# Side-chain swaps in a minibinder against a lipocalin-like protein

The target was a lipocalin-like domain-containing protein from Porphyromonadaceae.

Target sequence: MKLKHIFMLLGAVLLGLTACSKDTPNTPDLSKTLAGTEWECVIQGTEQEDGEKEVETLLLHFIDNTKFTVLGTHKTLKNGIVVNTEEPSASEGTYTYINKVATLTTQTIRNGKTETEVLTLTMDASNMKFTGTVTDEDESHTLTFVRKK

Starting binder sequence: SVDAVRREIERGLRRARGADRRLAVLRRAIRKVRDSFRRDGIDDEDLKRQLRDLFRRNIEAVIDRAREAGASSGFLMFVQLREQFLLQRAERL

A model of the two together, with the target as the first chain:
């Protein structure tokens, strides 16, 4: 028992030294996993006649291999100055990741009814961006999530 | 007055295309009412309740309209997050 504990401690020290010698020792293989990564999408609204502009930030965090969270923040700028910042809102869901395609699912309860929504995001060839297309009525928009960590 | 706020909202919503722009109209209207209440020291709970109800109904209607108009499921995921923001702001009036 004591010899096994001493041996395990020495192994942990050696692994620590190896990790300290690498620039990005914990970078995941993004062809296989998203776990632990965070991605940011910034959505800027059109400036209004009075100089007001809305900026929304979505922070997508893949907690593990099946779960994600989204943290949304919203600011209103007037003539380049922040005049309103809303408290963050969060949601969570589950996902699958196959062949660089993430399929995200959320469920919300609205008026006593469960509503299920699905978003598909595709990793680009450089592993730098996740993109998905969403449609609001007849307008299509591309959501671009850029890696934060 | 409730009627003045309702008319401003209706005018803005008629001009706005899509759920994104309609929520922006409502967000701006809620902020203006909040700022007016703070500036003028308004303490009329019946007025506040009527305005909270007005905003709640219009916020919920935006999402219902977006779904009926064929907004994609991925878009609705983020509109519902924005709805939670606006409902909380309306409740704080």

All structures were predicted, and every binding outcome was computed from them rather than measured.

## 1. F85S

In predicted binding, the F85S variant improved on the starting design. In binder helix 4, F85 had rested against target E86 and S89, whereas serine hydrogen-bonded to E86. A small hydroxyl group probably suited this polar, acidic patch better than an aromatic ring. The variant became the current lead.

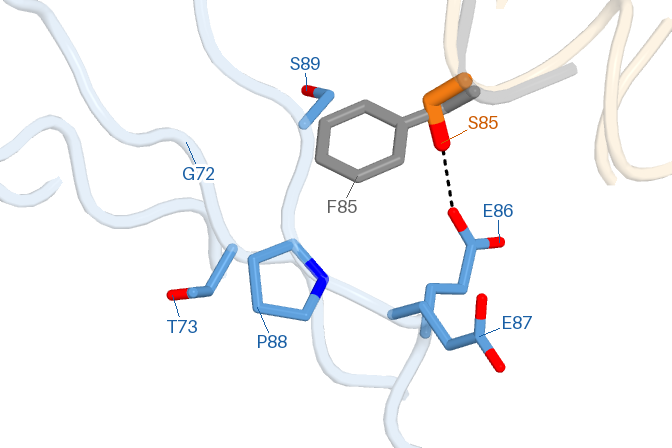
F85S near target E86, E87 and S89, with the old side chain in gray, the new one in orange and target residues in blue. The close-ups each come from a single predicted structure, whose polar contacts are dashed; the discussion ignores those that don't recur across predictions.

## 2. R28K and I63V

Bearing R28K and I63V, the binder was predicted to bind more strongly than the current lead. In helix 2, lysine kept the arginine's salt bridges to target D50 and E52 and added a hydrogen bond to target Q48. In helix 3, valine lay against target R110 as isoleucine had. Neither swap was tested alone, so the gain could not be assigned to either. Both were carried forward.

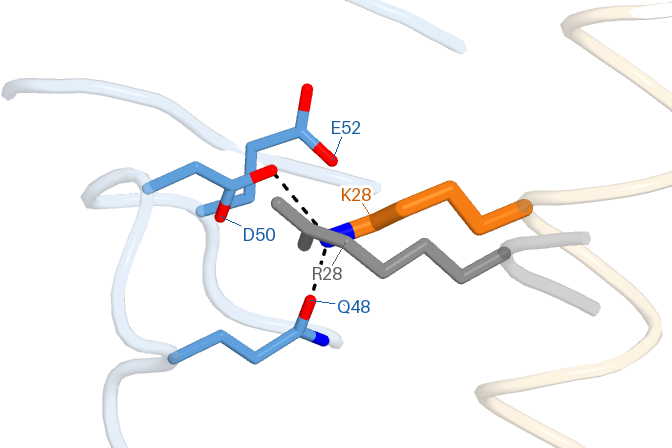
R28K beside target Q48, D50 and E52.

## 3. F78I and R89S

Together, F78I and R89S in binder helix 4 were expected to raise affinity. F78 had occupied a hydrophobic patch formed by target L58, V70, L119 and L143, and the smaller isoleucine reached only L58 and L143. At binder position 89, a serine hydrogen bond to target E86 replaced the arginine's packing and salt bridge there.

Elsewhere, binder R17 and G18 gained hydrogen bonds to target E137, as did binder R34 to target N84. Less bulk may have let the binder settle more favorably, although the share of each swap was unknown. Both joined the current lead.

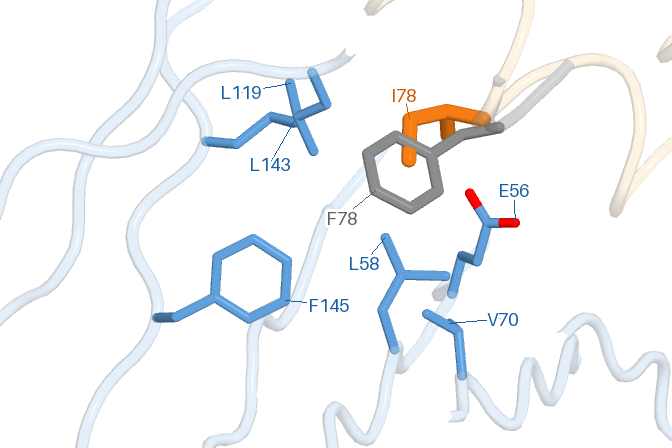
F78I among target L58, V70, L119 and L143.

## 4. R22K and K28R

Set against the current lead, the variant with R22K and K28R was indistinguishable in modelled binding. In helix 2, position 22 lost its salt bridge to target E137. The restored arginine at position 28 paired with target E52 but not with Q48 or D50. This suggested that the extra contacts of binder K28 were not essential. Neither swap was kept.

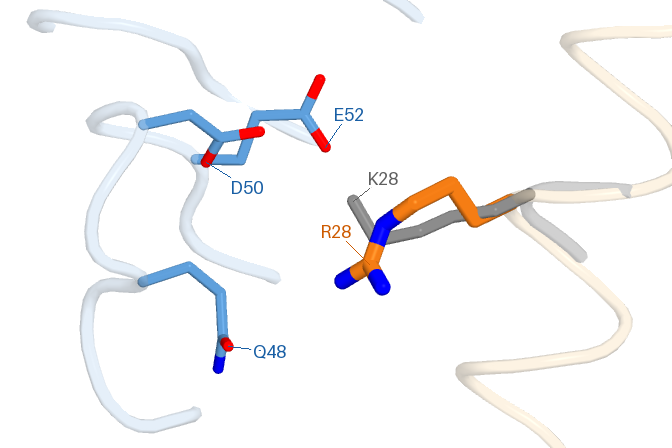
K28R beside target Q48, D50 and E52.

## 5. D20T and Q88I

Carrying D20T and Q88I, the binder was essentially unchanged in predicted binding. D20 in helix 2 had only grazed target D136 and H141, while threonine hydrogen-bonded to D136. In helix 4, isoleucine leaned on target E87 as glutamine had. Binder R17 and G18 lost their hydrogen bonds to target E137, which may have offset any benefit. The current lead was retained.

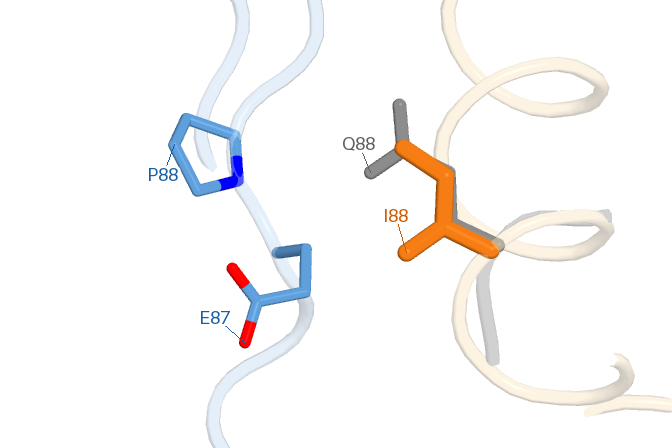
Q88I next to target E87 and P88.

## 6. R34E

In computed binding, the R34E variant was level with the current lead. The helix 2 arginine had hydrogen-bonded to target N84, and glutamate found no lasting partner. Since even a charge reversal was tolerated, that bond probably contributed little. The swap was not adopted.

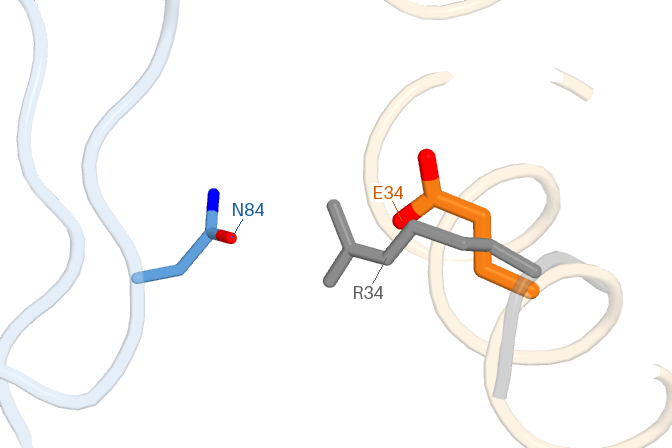
R34E near target N84.

## 7. Q80L

With Q80L, the binder was predicted to bind with about the same strength. The helix 4 glutamine had only skimmed target T108, R110, E115 and E117, and leucine was similarly peripheral. Such loose contact may explain why polarity mattered little here. The current lead kept its glutamine.

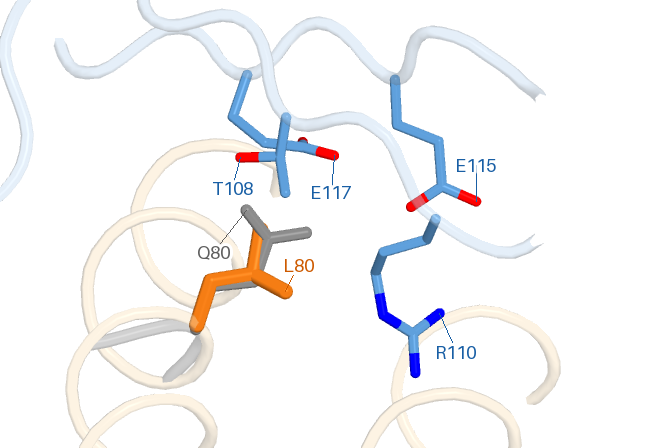
Q80L with target T108, R110, E115 and E117.

## 8. D64Y

D64Y in the binder was expected to leave affinity intact. The helix 3 aspartate had formed a salt bridge with target R110, whereas tyrosine made no stable contact. Binder E60 and V63 also let go of R110, implying that this helix's hold on the target arginine was dispensable. The swap was set aside.

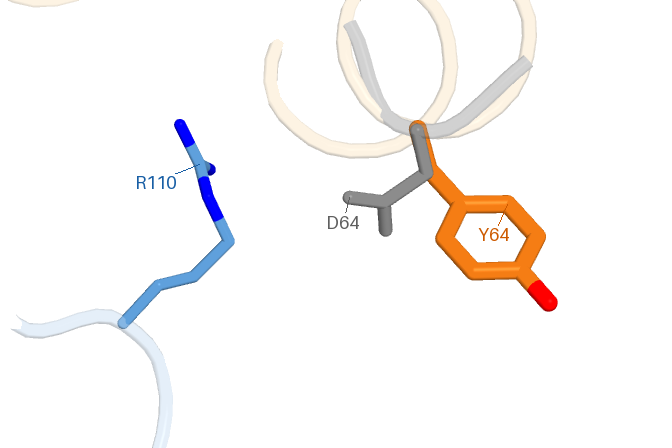
D64Y near target R110.

## 9. R67Y and A71G

When the variant with R67Y and A71G was compared with the current lead, its predicted binding proved about equal. In helix 3, R67 had formed salt bridges with target E115 and E117. Tyrosine instead lay against target R110, E115 and E117 and hydrogen-bonded to E117, perhaps compensating for the lost charge pairing. In the binder loop before helix 4, glycine gave up the alanine's contact with target D136. Neither swap was carried forward.

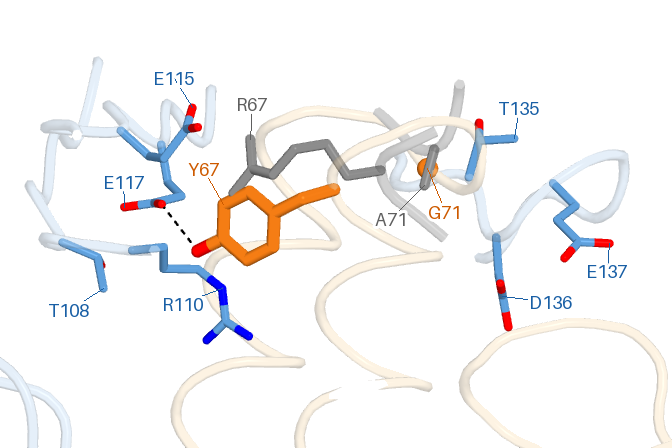
R67Y and A71G with target R110, E115, E117, T135, D136 and E137.

## 10. G18P and R34M

Carrying G18P and R34M, the binder matched the current lead in modelled binding. In the loop before helix 2, proline lost the glycine's backbone hydrogen bond to target E137, and methionine in helix 2 lost the bond to target N84. Binder R17 and R22 also lost their links to E137, so this polar network appeared to tolerate disruption. The current lead stood.

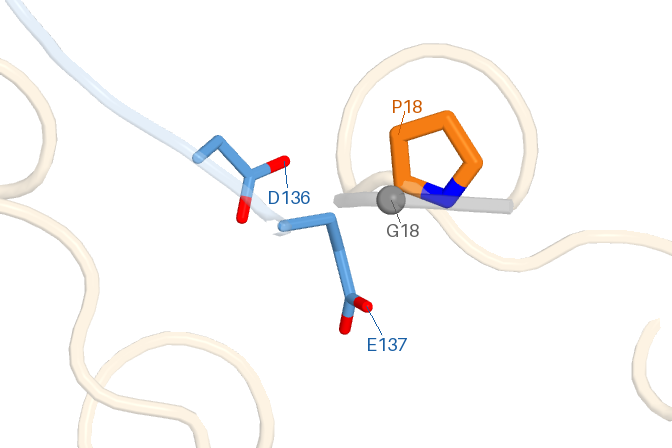
G18P beside target D136 and E137.

## 11. A71S and Q84Y

In predicted binding, the variant with A71S and Q84Y was effectively unchanged. The loop serine exchanged packing against target D136 for a hydrogen bond to the backbone of target E137. In helix 4, tyrosine stayed against target S89 but lacked the glutamine's hydrogen bond to the backbone of target A90. These changes may have been minor or may have cancelled, and neither was kept.

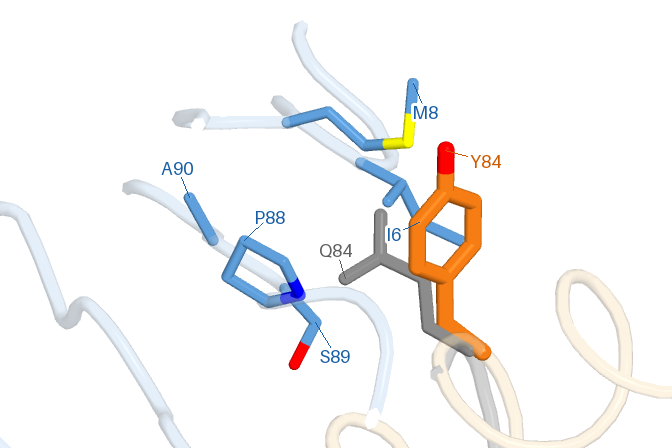
Q84Y near target P88, S89 and A90.

## 12. A71G and Q80N

Bearing A71G and Q80N, the binder was computed to bind about as strongly as before. Glycine again removed the loop's packing against target D136. Asparagine hydrogen-bonded to target T108 and E117, which the longer glutamine had only brushed, while binder S73 lost its own bond to E117. The new bonds brought no evident net gain, and both swaps were dropped.

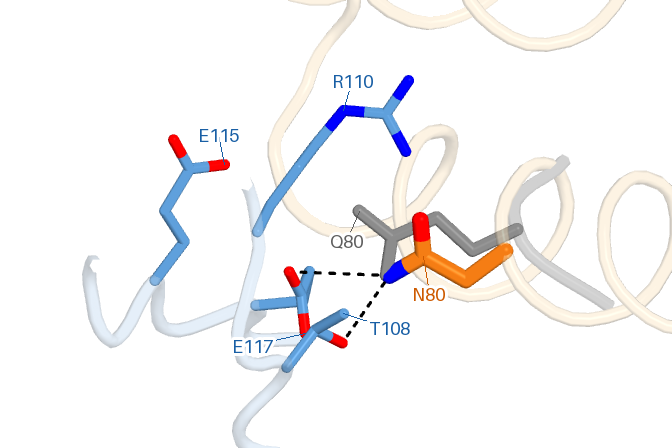
Q80N with target T108, R110, E115 and E117.

## 13. F75D and Q88G

F75D and Q88G in binder helix 4 were expected to leave affinity much as it was. F75 had covered target V134, T135 and D136. Aspartate still met V134 and T135 but placed a negative charge near D136, while glycine at binder position 88 largely withdrew from target E87. The contacts did not explain why these changes carried no clear penalty. The current lead was retained.

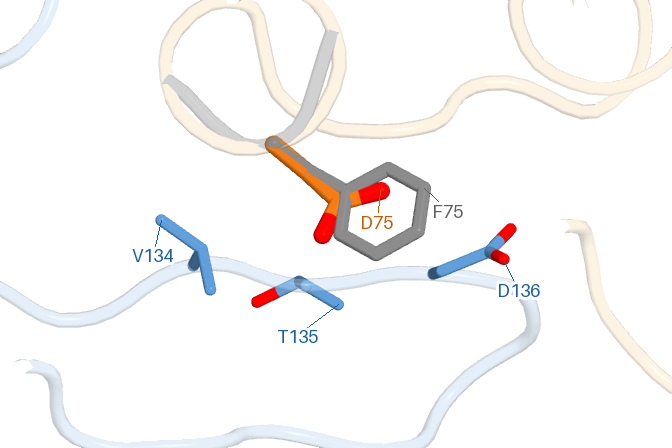
F75D against target V134, T135 and D136.

## 14. A71E and L76K

Set against the current lead, the variant with A71E and L76K was inferior in predicted binding. Where the loop alanine had touched target D136, glutamate brought a like charge close to it. In helix 4, lysine lay against target E117 as leucine had, without forming a salt bridge.

Repulsion at binder position 71 was a plausible cause, since variants with uncharged glycine or serine there had been tolerated. However, a cost from the lysine could not be excluded. Both swaps were rejected.

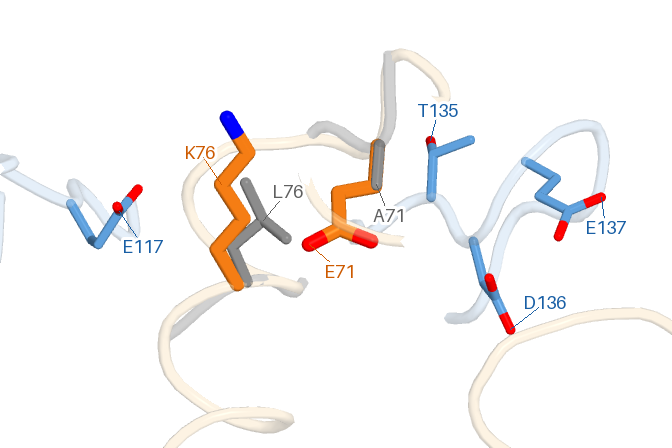
A71E and L76K with target E117, T135, D136 and E137.

## 15. F75M

Carrying F75M, the binder was on a par with the current lead in computed binding. Methionine preserved the phenylalanine's packing against target V134, T135 and D136. As with aspartate at this position, an aromatic ring appeared unnecessary. The swap was not adopted.

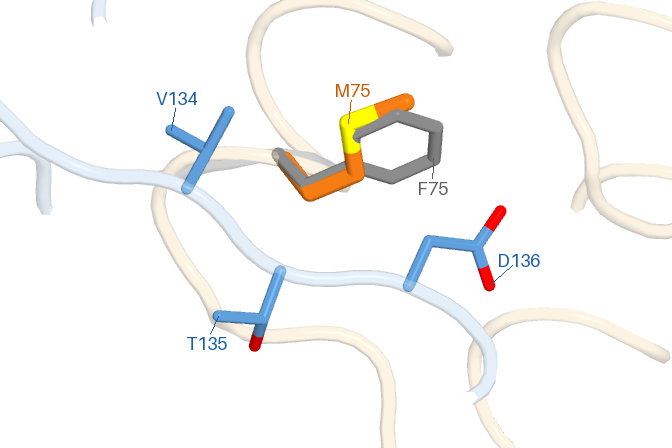
F75M against target V134, T135 and D136.

## Final design and target preferences

The best design was variant 3, which combined F85S, R28K, I63V, F78I and R89S. Its predicted binding was far better than that of the starting design, and its interface was modelled with confidence.

Final binder sequence: SVDAVRREIERGLRRARGADRRLAVLRKAIRKVRDSFRRDGIDDEDLKRQLRDLFRRNIEAVVDRAREAGASSGFLMIVQLREQSLLQSAERL

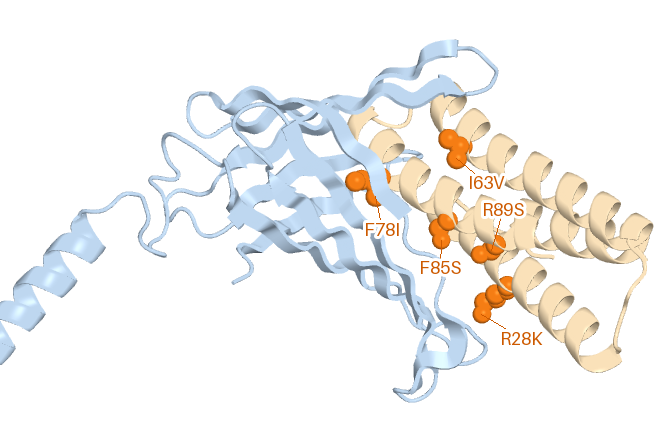
The final complex, with the target in pale blue, the binder in pale orange and side chains that differ from the start as orange spheres.

The predictions favored a binder centered on helix 4 and the loop before it. Hydrophobic side chains met the target's strands: binder M77 against target L104, V118 and L119, binder I78 against target L58 and L143, and binder L81 against target V70 and A90. The small binder residues S72 and G74 made backbone hydrogen bonds to target T135 and V118, respectively. Of these binder positions only 78 was varied, so the importance of the others was inferred from the structure.

Around this core, the largely acidic target surface was matched by positive charge. Binder R21 paired with target E139, binder R27 with target E54 and E86, binder K28 and R31 with target E52, and binder R82 with target E56. Not every polar contact seemed necessary, as variants altered at binder positions 22, 34, 64 and 67 held level. Positions 75, 80 and 88 also accepted quite different side chains.

The predicted gains came with smaller side chains. The clearest preference was for serine over phenylalanine at binder position 85, near target E86 and E87. Binder K28 with V63, and I78 with S89, were favored as pairs. The combination to avoid was glutamate at binder position 71, beside target D136, together with lysine in place of binder L76.